# Side-chain choices in a nanobody against ribonuclease VapC

The target is the bacterial ribonuclease VapC.

Target sequence: MSMVVDCSIVIRLLAARREDDLLRRRLARRVHAPALVDAEVSSVVRGLSITSKPGVRITPERAERMLVRYQALRITRHAMAPLQSRAYALRNNFTAYDAMYVALAEALDLPLLTDDAKFAKAVGHNARIIHYPRDE

Starting nanobody, numbered sequentially along the chain: QVQLVESGGGLVQPGGSLRLSCAASGRGVNNIVLNWVRQPPGKGLEWVSGISSNGNITTYADSVEGRFTIIRDNDKKMVYLQMTSLKTEDTAVYYCARTDRKKVEYEYEGQGTQVTVSS

The two are predicted to dock like this:
């Protein structure tokens, strides 16, 4: 059975660290995301490339490898217009961006896999949240 | 509690068309996501298509996208799979199913409907 994944999980797949080997095997098959995931991934890769934080900055070569790997992921992208009404109903618990992931997981009746605690802590929605790695 | 009964299968030639039907009954059937899954000869279950409870979000496996269309009529409590451009690899027993959230598996109760695509 497939999953909805957020940007945090996608970035882990692109970083390709050994601690995430099981995650990578788990997600070798199709995953789902709102189409906005493409912009979020681009934003994270950009941020990693221009940061001044010591030890965090990645090279242009690594950024290019991450984006090539991203293009190889089997992601079914969903238009967000059909999710707008439900995302608005979630407005008191999520930003609109985060609500798109929750609304999609509800609409597909699939788990949302994330490493971000904000999804696991949230109430007032019907999505099953899998909080990686703590729940894996 | 939810009952799903499939029909409309048959023998067709490659390139042919069929429309499968799923009659849904039971409590809350219009409020669940419904799916078509299939079992090819000697293989495990393969997800084919899904439709949201109000019908406004549809999903398709890569192998069927552009050829199959899932449709839902909540007034009649029916889900359909319109299949076109059928291929021999579409040969399978087709089931109408819901997600089992505890097991992370598809749950079906019907006998399925056989689709056979051969020359």
């Amino acid at each position: 059975m497939s999953m909805v994944v957020d940007c945090s999980i996608v970035i882990r797949l692109l970083a390709a660290r050994r601690e995430d080997d099981l995650l990578r095997r788990r997600l070798a098959r199709r995953v789902h995301a709102p189409a906005l995931v493409d912009a979020e991934v681009s934003s994270v890769v950009r941020g990693l490339s221009i940061t001044s934080k010591p030890g965090v900055r990645i090279t242009p070569e690594r950024a290019e490898r991450m984006l090539v790997r991203y293009q190889a992921l089997r992601i079914t992208r969903h238009a967000m217009a059909p999710l707008q009404s439900r995302a608005y109903a979630l407005r008191n618990n999520f930003t609109a961006y985060d609500a798109m992931y929750v609304a999609l997981a509800e609409a597909l009746d699939l788990p949302l896999l994330t490493d971000d605690a904000k999804f696991a802590k949230a109430v007032g929605h019907n999505a099953r949240i899998i909080h990686y790695p703590r729940d894996e | 509690q939810v009952q799903l009964v499939e029909s409309g299968g048959g023998l067709v030639q490659p390139g042919g068309s069929l429309r499968l039907s799923c009659a849904a009954s039971g409590r809350g059937v219009n409020n669940i996501v419904l799916n078509w899954v299939r079992q090819p000869p000697g293989k495990g279950l393969e997800w084919v298509s899904g439709i949201s409870s109000n019908g406004n979000i549809t999903t398709y496996a890569d192998s069927v996208e552009g050829r199959f269309t899932i449709i839902r009529d909540n007034d009649k409590k029916m889900v359909y799979l319109q299949m076109t451009s059928l291929k021999t690899e579409d040969t399978a027993v087709y089931y109408c199913a819901r997600t089992d959230r505890k097991k992370v598996e598809y749950e079906y109760e019907g006998q399925g409907t056989q689709v056979t695509v051969s020359s």

All structures and outcomes here are computed predictions, plausible but untested by experiment.

## R101H

Problem: With the starting nanobody as our template, what does R101H do?

Solution: It gives a poorer predicted binder. The binder's R101 forms a salt bridge with target D109 and hydrogen-bonds to the backbone of target N126, while its own backbone bonds to target R128. The mutant cannot be placed reliably, perhaps because histidine is shorter and mostly uncharged.

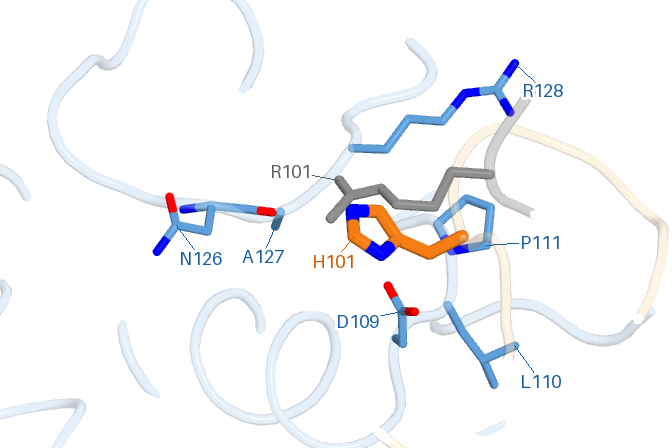
R101H overlaid on the template's pose near target D109, N126 and R128, with the old side chain gray, the new orange and target residues blue. These views use one predicted model apiece and draw its polar contacts as dashes; the text goes by what most predictions agree on, which may be fewer bonds.

## N31K

Problem: How does adding a positive charge through N31K turn out?

Solution: The mutant is a poorer predicted binder. N31 has no steady contact with the target and the mutant's placement is uncertain, so contacts do not explain this result.

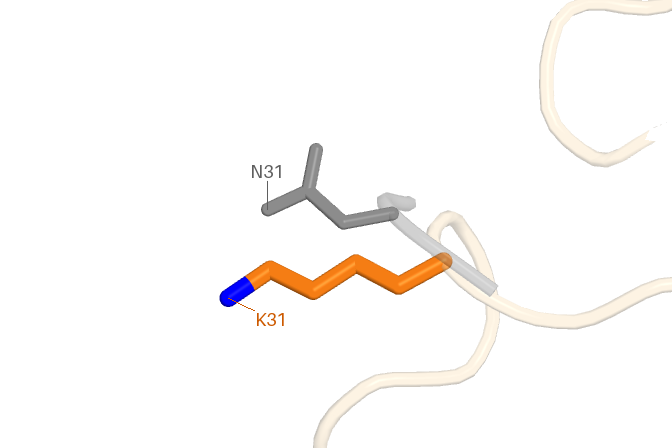
N31K, with no target residue near enough to draw.

## E105F

Problem: What if E105F trades an acid for an aromatic ring?

Solution: Predicted binding is poorer. E105 only grazes target M1, and with phenylalanine the model finds no convincing complex.

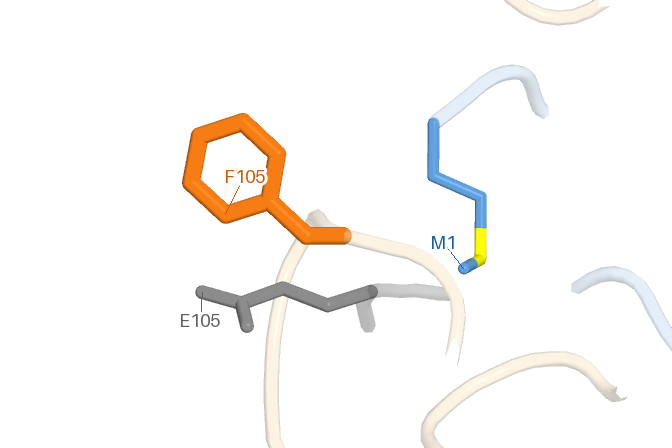
E105F overlaid on the template's pose beside target M1.

## R101Y

Problem: Can tyrosine stand in for arginine in R101Y?

Solution: This is a poorer predicted binder, with no dependable placement. Tyrosine can donate a hydrogen bond, but lacks the charge that probably makes arginine suit target D109.

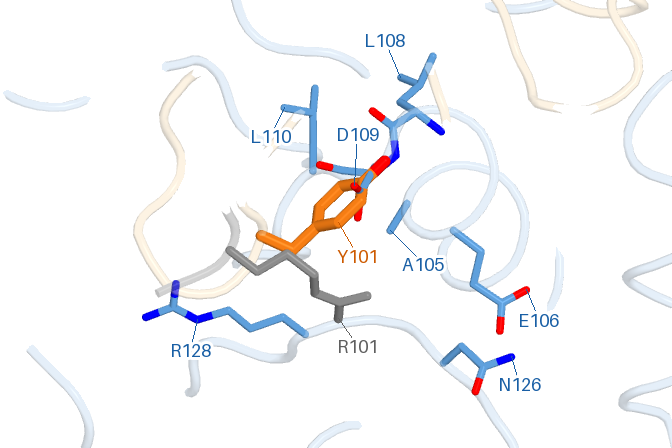
R101Y overlaid on the template's pose near target E106, D109 and N126.

## R101N

Problem: How does a small amide fare in R101N?

Solution: It makes a poorer predicted binder whose position is unresolved. Neutral asparagine cannot form the salt bridge and is probably too short to link target D109 and N126.

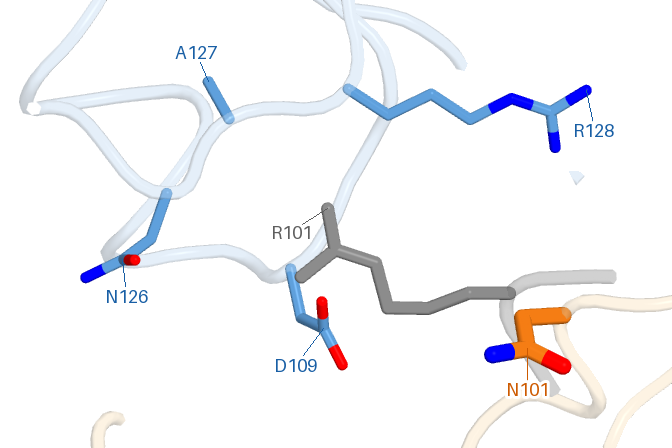
R101N overlaid on the template's pose near target D109, N126 and R128.

## S52N

Problem: What follows when S52N enlarges a small polar side chain?

Solution: A poorer predicted binder results. S52 lightly touches target A107. Asparagine may need more room than is available, though the modelled complex is too uncertain to show this.

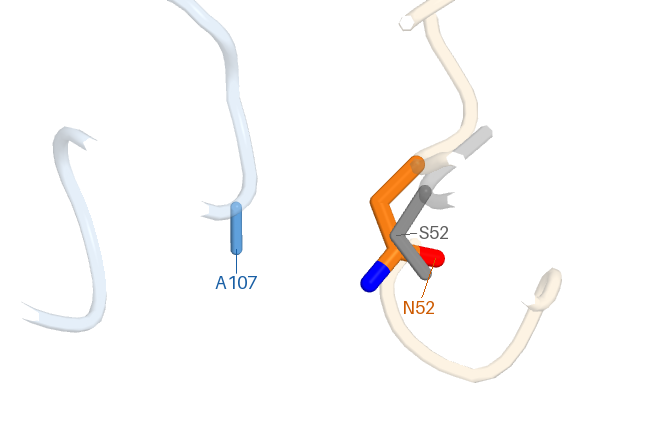
S52N beside target A107.

## E105W

Problem: What does the largest aromatic side chain do in E105W?

Solution: The mutant is a poorer predicted binder. Tryptophan could in principle cover more of target M1 than glutamate's glancing contact does, but no trustworthy arrangement emerges.

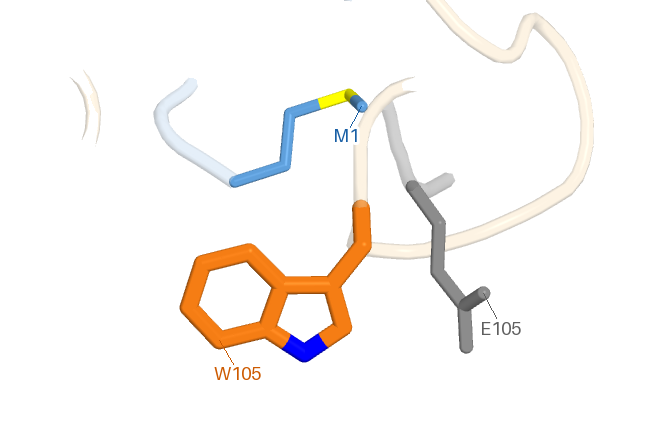
E105W overlaid on the template's pose beside target M1.

## T99V

Problem: T99V swaps a hydroxyl for a methyl group. Does that matter?

Solution: Yes, it yields a poorer predicted binder, without a settled placement. T99 rests against target M1 and D109. Valine has nearly the same shape, which suggests that the hydroxyl matters beside the acidic D109.

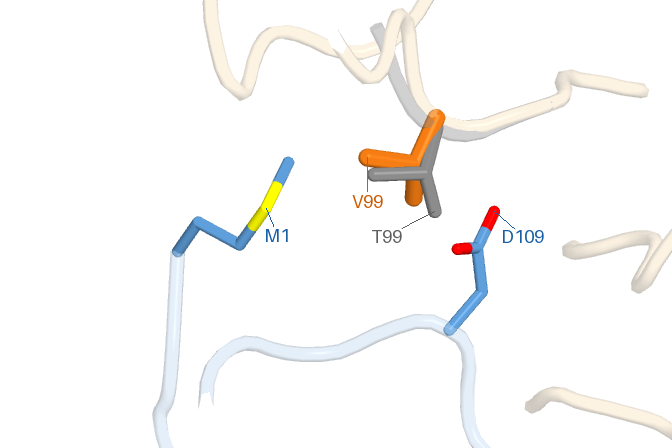
T99V overlaid on the template's pose near target M1 and D109.

## Y106D

Problem: What happens when Y106D replaces a ring with an acid?

Solution: The design becomes a poorer predicted binder and cannot be positioned with confidence. Y106 lies against target M1, and a short, charged aspartate is probably ill suited to that greasy side chain.

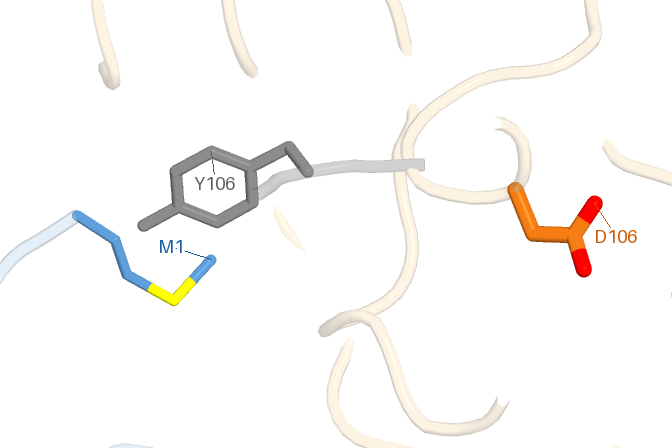
Y106D overlaid on the template's pose beside target M1.

## E105Y

Problem: How does a ring with a polar tip fare in E105Y?

Solution: It too is a poorer predicted binder, with uncertain geometry. All three aromatics lose to glutamate, so its charge or smaller size may matter. Its faint contact with target M1 does not explain the preference.

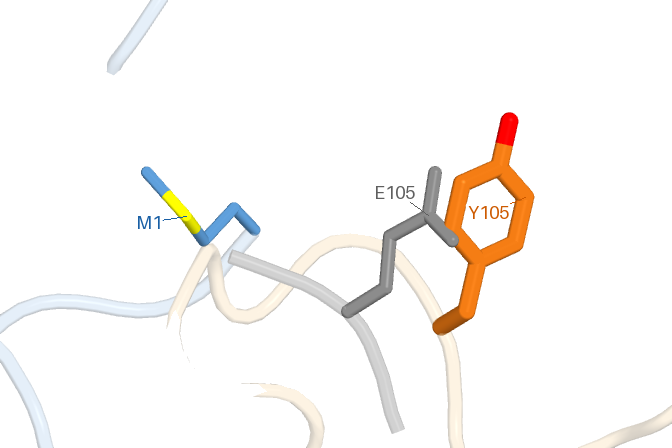
E105Y beside target M1.

## V33L

Problem: What does one more carbon do in V33L?

Solution: Predicted binding is poorer. V33 nestles against target L108 and D109, whereas the mutant finds no clear fit. The longer, differently branched leucine may crowd this spot.

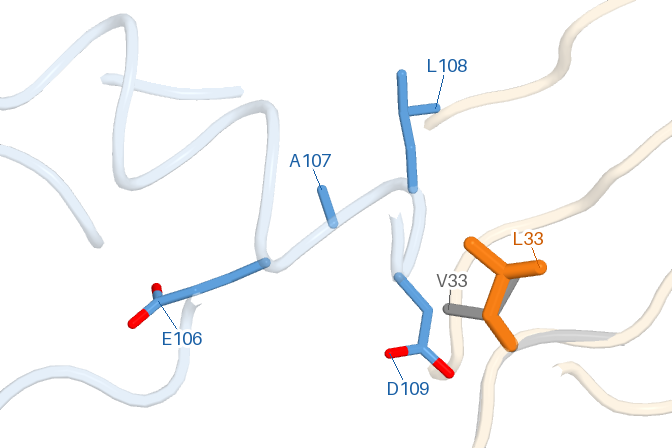
V33L overlaid on the template's pose near target L108 and D109.

## N56D

Problem: N56D keeps the shape and adds a charge. What is the effect?

Solution: We get a poorer predicted binder, with no reliable placement. N56 just brushes target P82, and a carboxylate is plausibly costly beside that nonpolar ring.

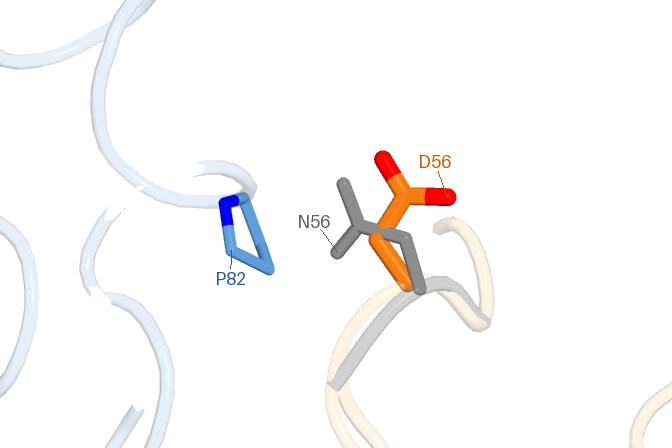
N56D overlaid on the template's pose beside target P82.

## S52H

Problem: What comes of introducing an imidazole ring with S52H?

Solution: This mutant is a poorer predicted binder. Serine's light touch on target A107 gives way to an ill-defined complex. Both histidine and asparagine are larger than serine, so space may be limited.

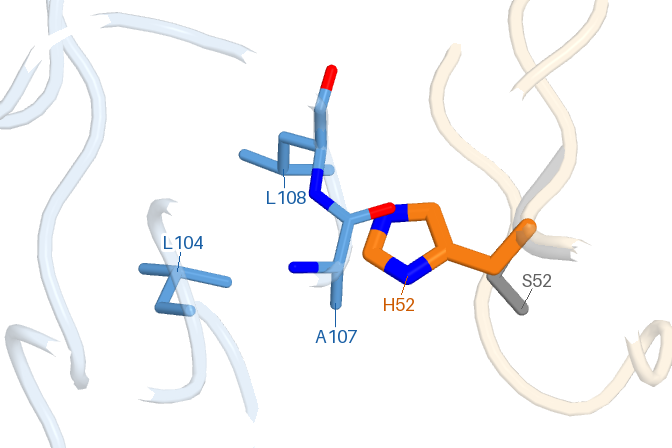
S52H overlaid on the template's pose near target L104, A107 and L108.

## V104N

Problem: What if V104N turns a hydrophobic side chain polar?

Solution: The mutant is a far better predicted binder and becomes the template. V104 contacts only target M1. Asparagine keeps that contact, and also lies against target R128 and hydrogen-bonds to it. An amide oxygen is a good acceptor for arginine, so the new bond probably contributes to the gain.

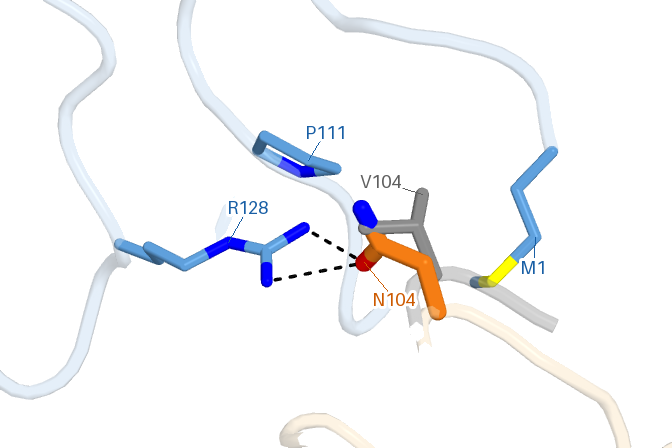
V104N near target M1, P111 and R128.

## N104G

Problem: On this new template, what does removing the side chain with N104G do?

Solution: It leaves a poorer predicted binder, so N104 stays. Glycine loses the packing and hydrogen bond with target R128 and scarcely reaches target M1. The binder's T99 also stops packing against target D109, suggesting that the disturbance spreads.

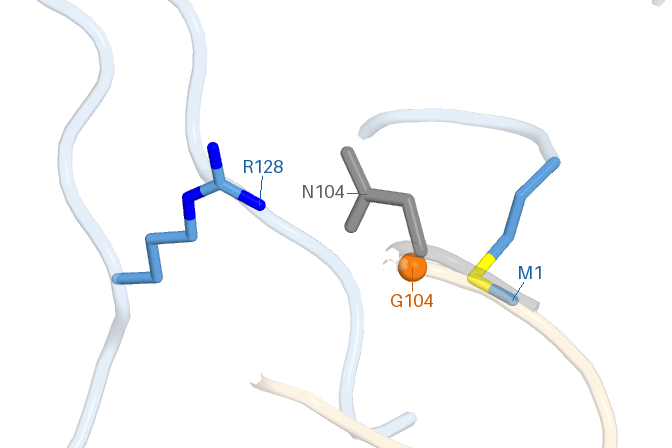
N104G near target M1 and R128.

## N56I

Problem: How does N56I, from amide to branched hydrocarbon, turn out?

Solution: It is a better predicted binder, and the mutation joins V104N in the template. Where asparagine only skims target P82, isoleucine sits firmly against it, a likely benefit of pairing nonpolar surfaces.

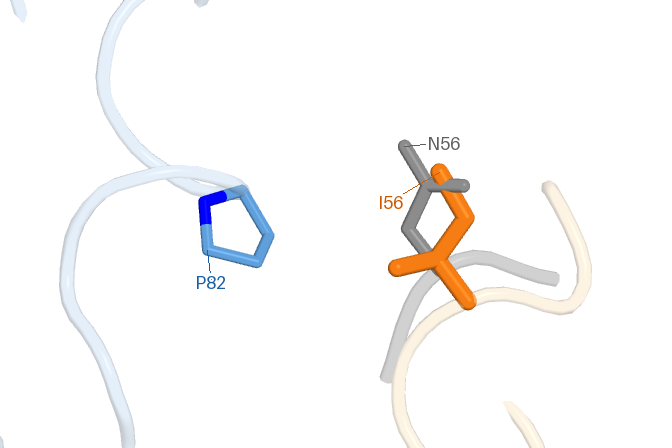
N56I beside target P82.

## N104W

Problem: What does the bulk of tryptophan bring in N104W?

Solution: Predicted binding is about the same, and the template keeps N104. Tryptophan spreads across target M1, L110, P111 and R128. However, asparagine's hydrogen bond to R128 disappears, as does the backbone bond from the binder's R101 to that residue. Broader packing and lost bonds seem to cancel.

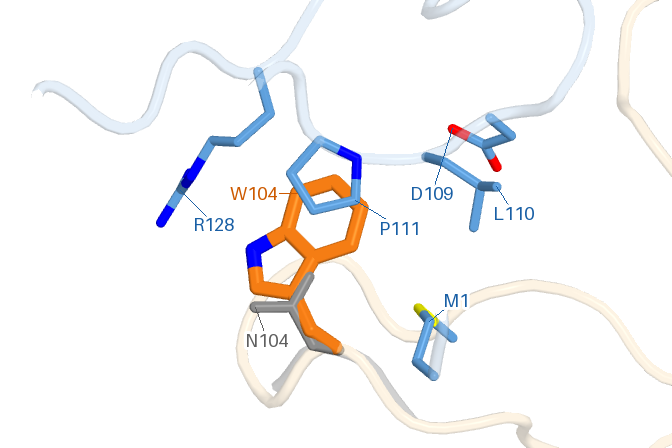
N104W near target M1, L110, P111 and R128.

## I56V

Problem: Does trimming one carbon with I56V make a difference?

Solution: The mutant is a comparable predicted binder, and I56 remains in the template. Both side chains rest on target P82, so valine apparently offers enough nonpolar surface.

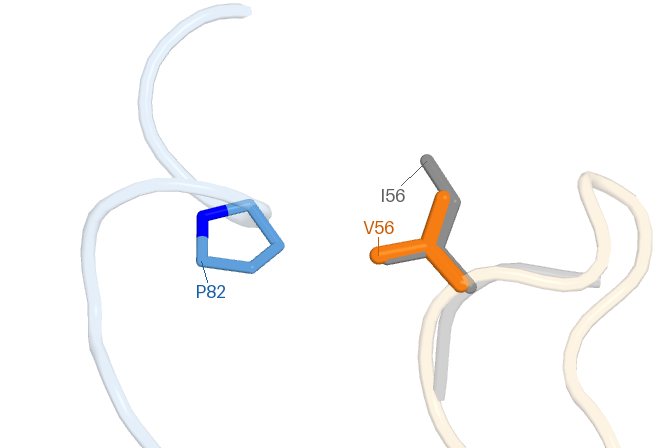
I56V beside target P82.

## V104N/N56I and what the target wants

The best design of the series carries V104N/N56I. It is a far better predicted binder than the start, and its interface is modelled with moderate confidence.

Final sequence: QVQLVESGGGLVQPGGSLRLSCAASGRGVNNIVLNWVRQPPGKGLEWVSGISSNGIITTYADSVEGRFTIIRDNDKKMVYLQMTSLKTEDTAVYYCARTDRKKNEYEYEGQGTQVTVSS

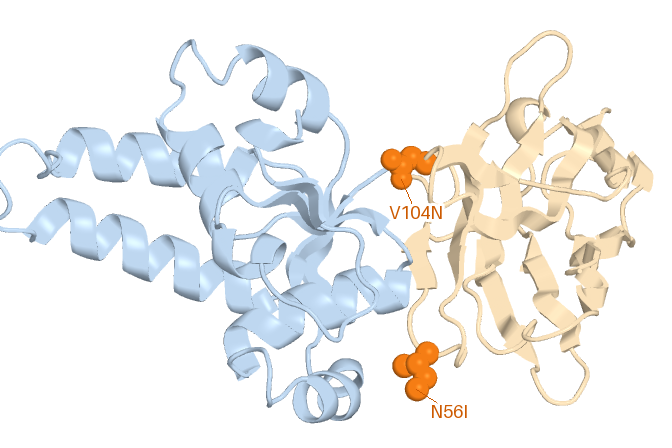
The whole final complex, with the target pale blue, the binder pale orange and the V104N/N56I side chains as orange spheres.

Around target D109 and R128, the predictions favor specific polar partners. Arginine at binder position 101 supplies the salt bridge to D109 and hydrogen bonds to target N126 and R128, despite lying near R128's like charge. Threonine at 99 hydrogen-bonds to D109 in the final model. At 104, they favor a side chain that reaches target R128 as well as M1, through either asparagine's hydrogen bond or tryptophan's broad packing.

Against target P82, they favor a branched hydrophobic residue, isoleucine or valine, at binder position 56, alongside I57. The binder's V33 against target L108 and D109, and its Y106 against target M1, are also worth keeping. Binder D62 forms salt bridges with target R30 and R74, and binder T59 meets target H32, although no mutant tests positions 57, 59 or 62.

In the binder, the predictions disfavor losing arginine at 101 or the hydroxyl at 99, glycine at 104, aspartate at 56 or 106, and larger residues at 33 or 52. Aromatics at 105 and lysine at 31 also fare poorly, so a position with little or no target contact is not necessarily free to change.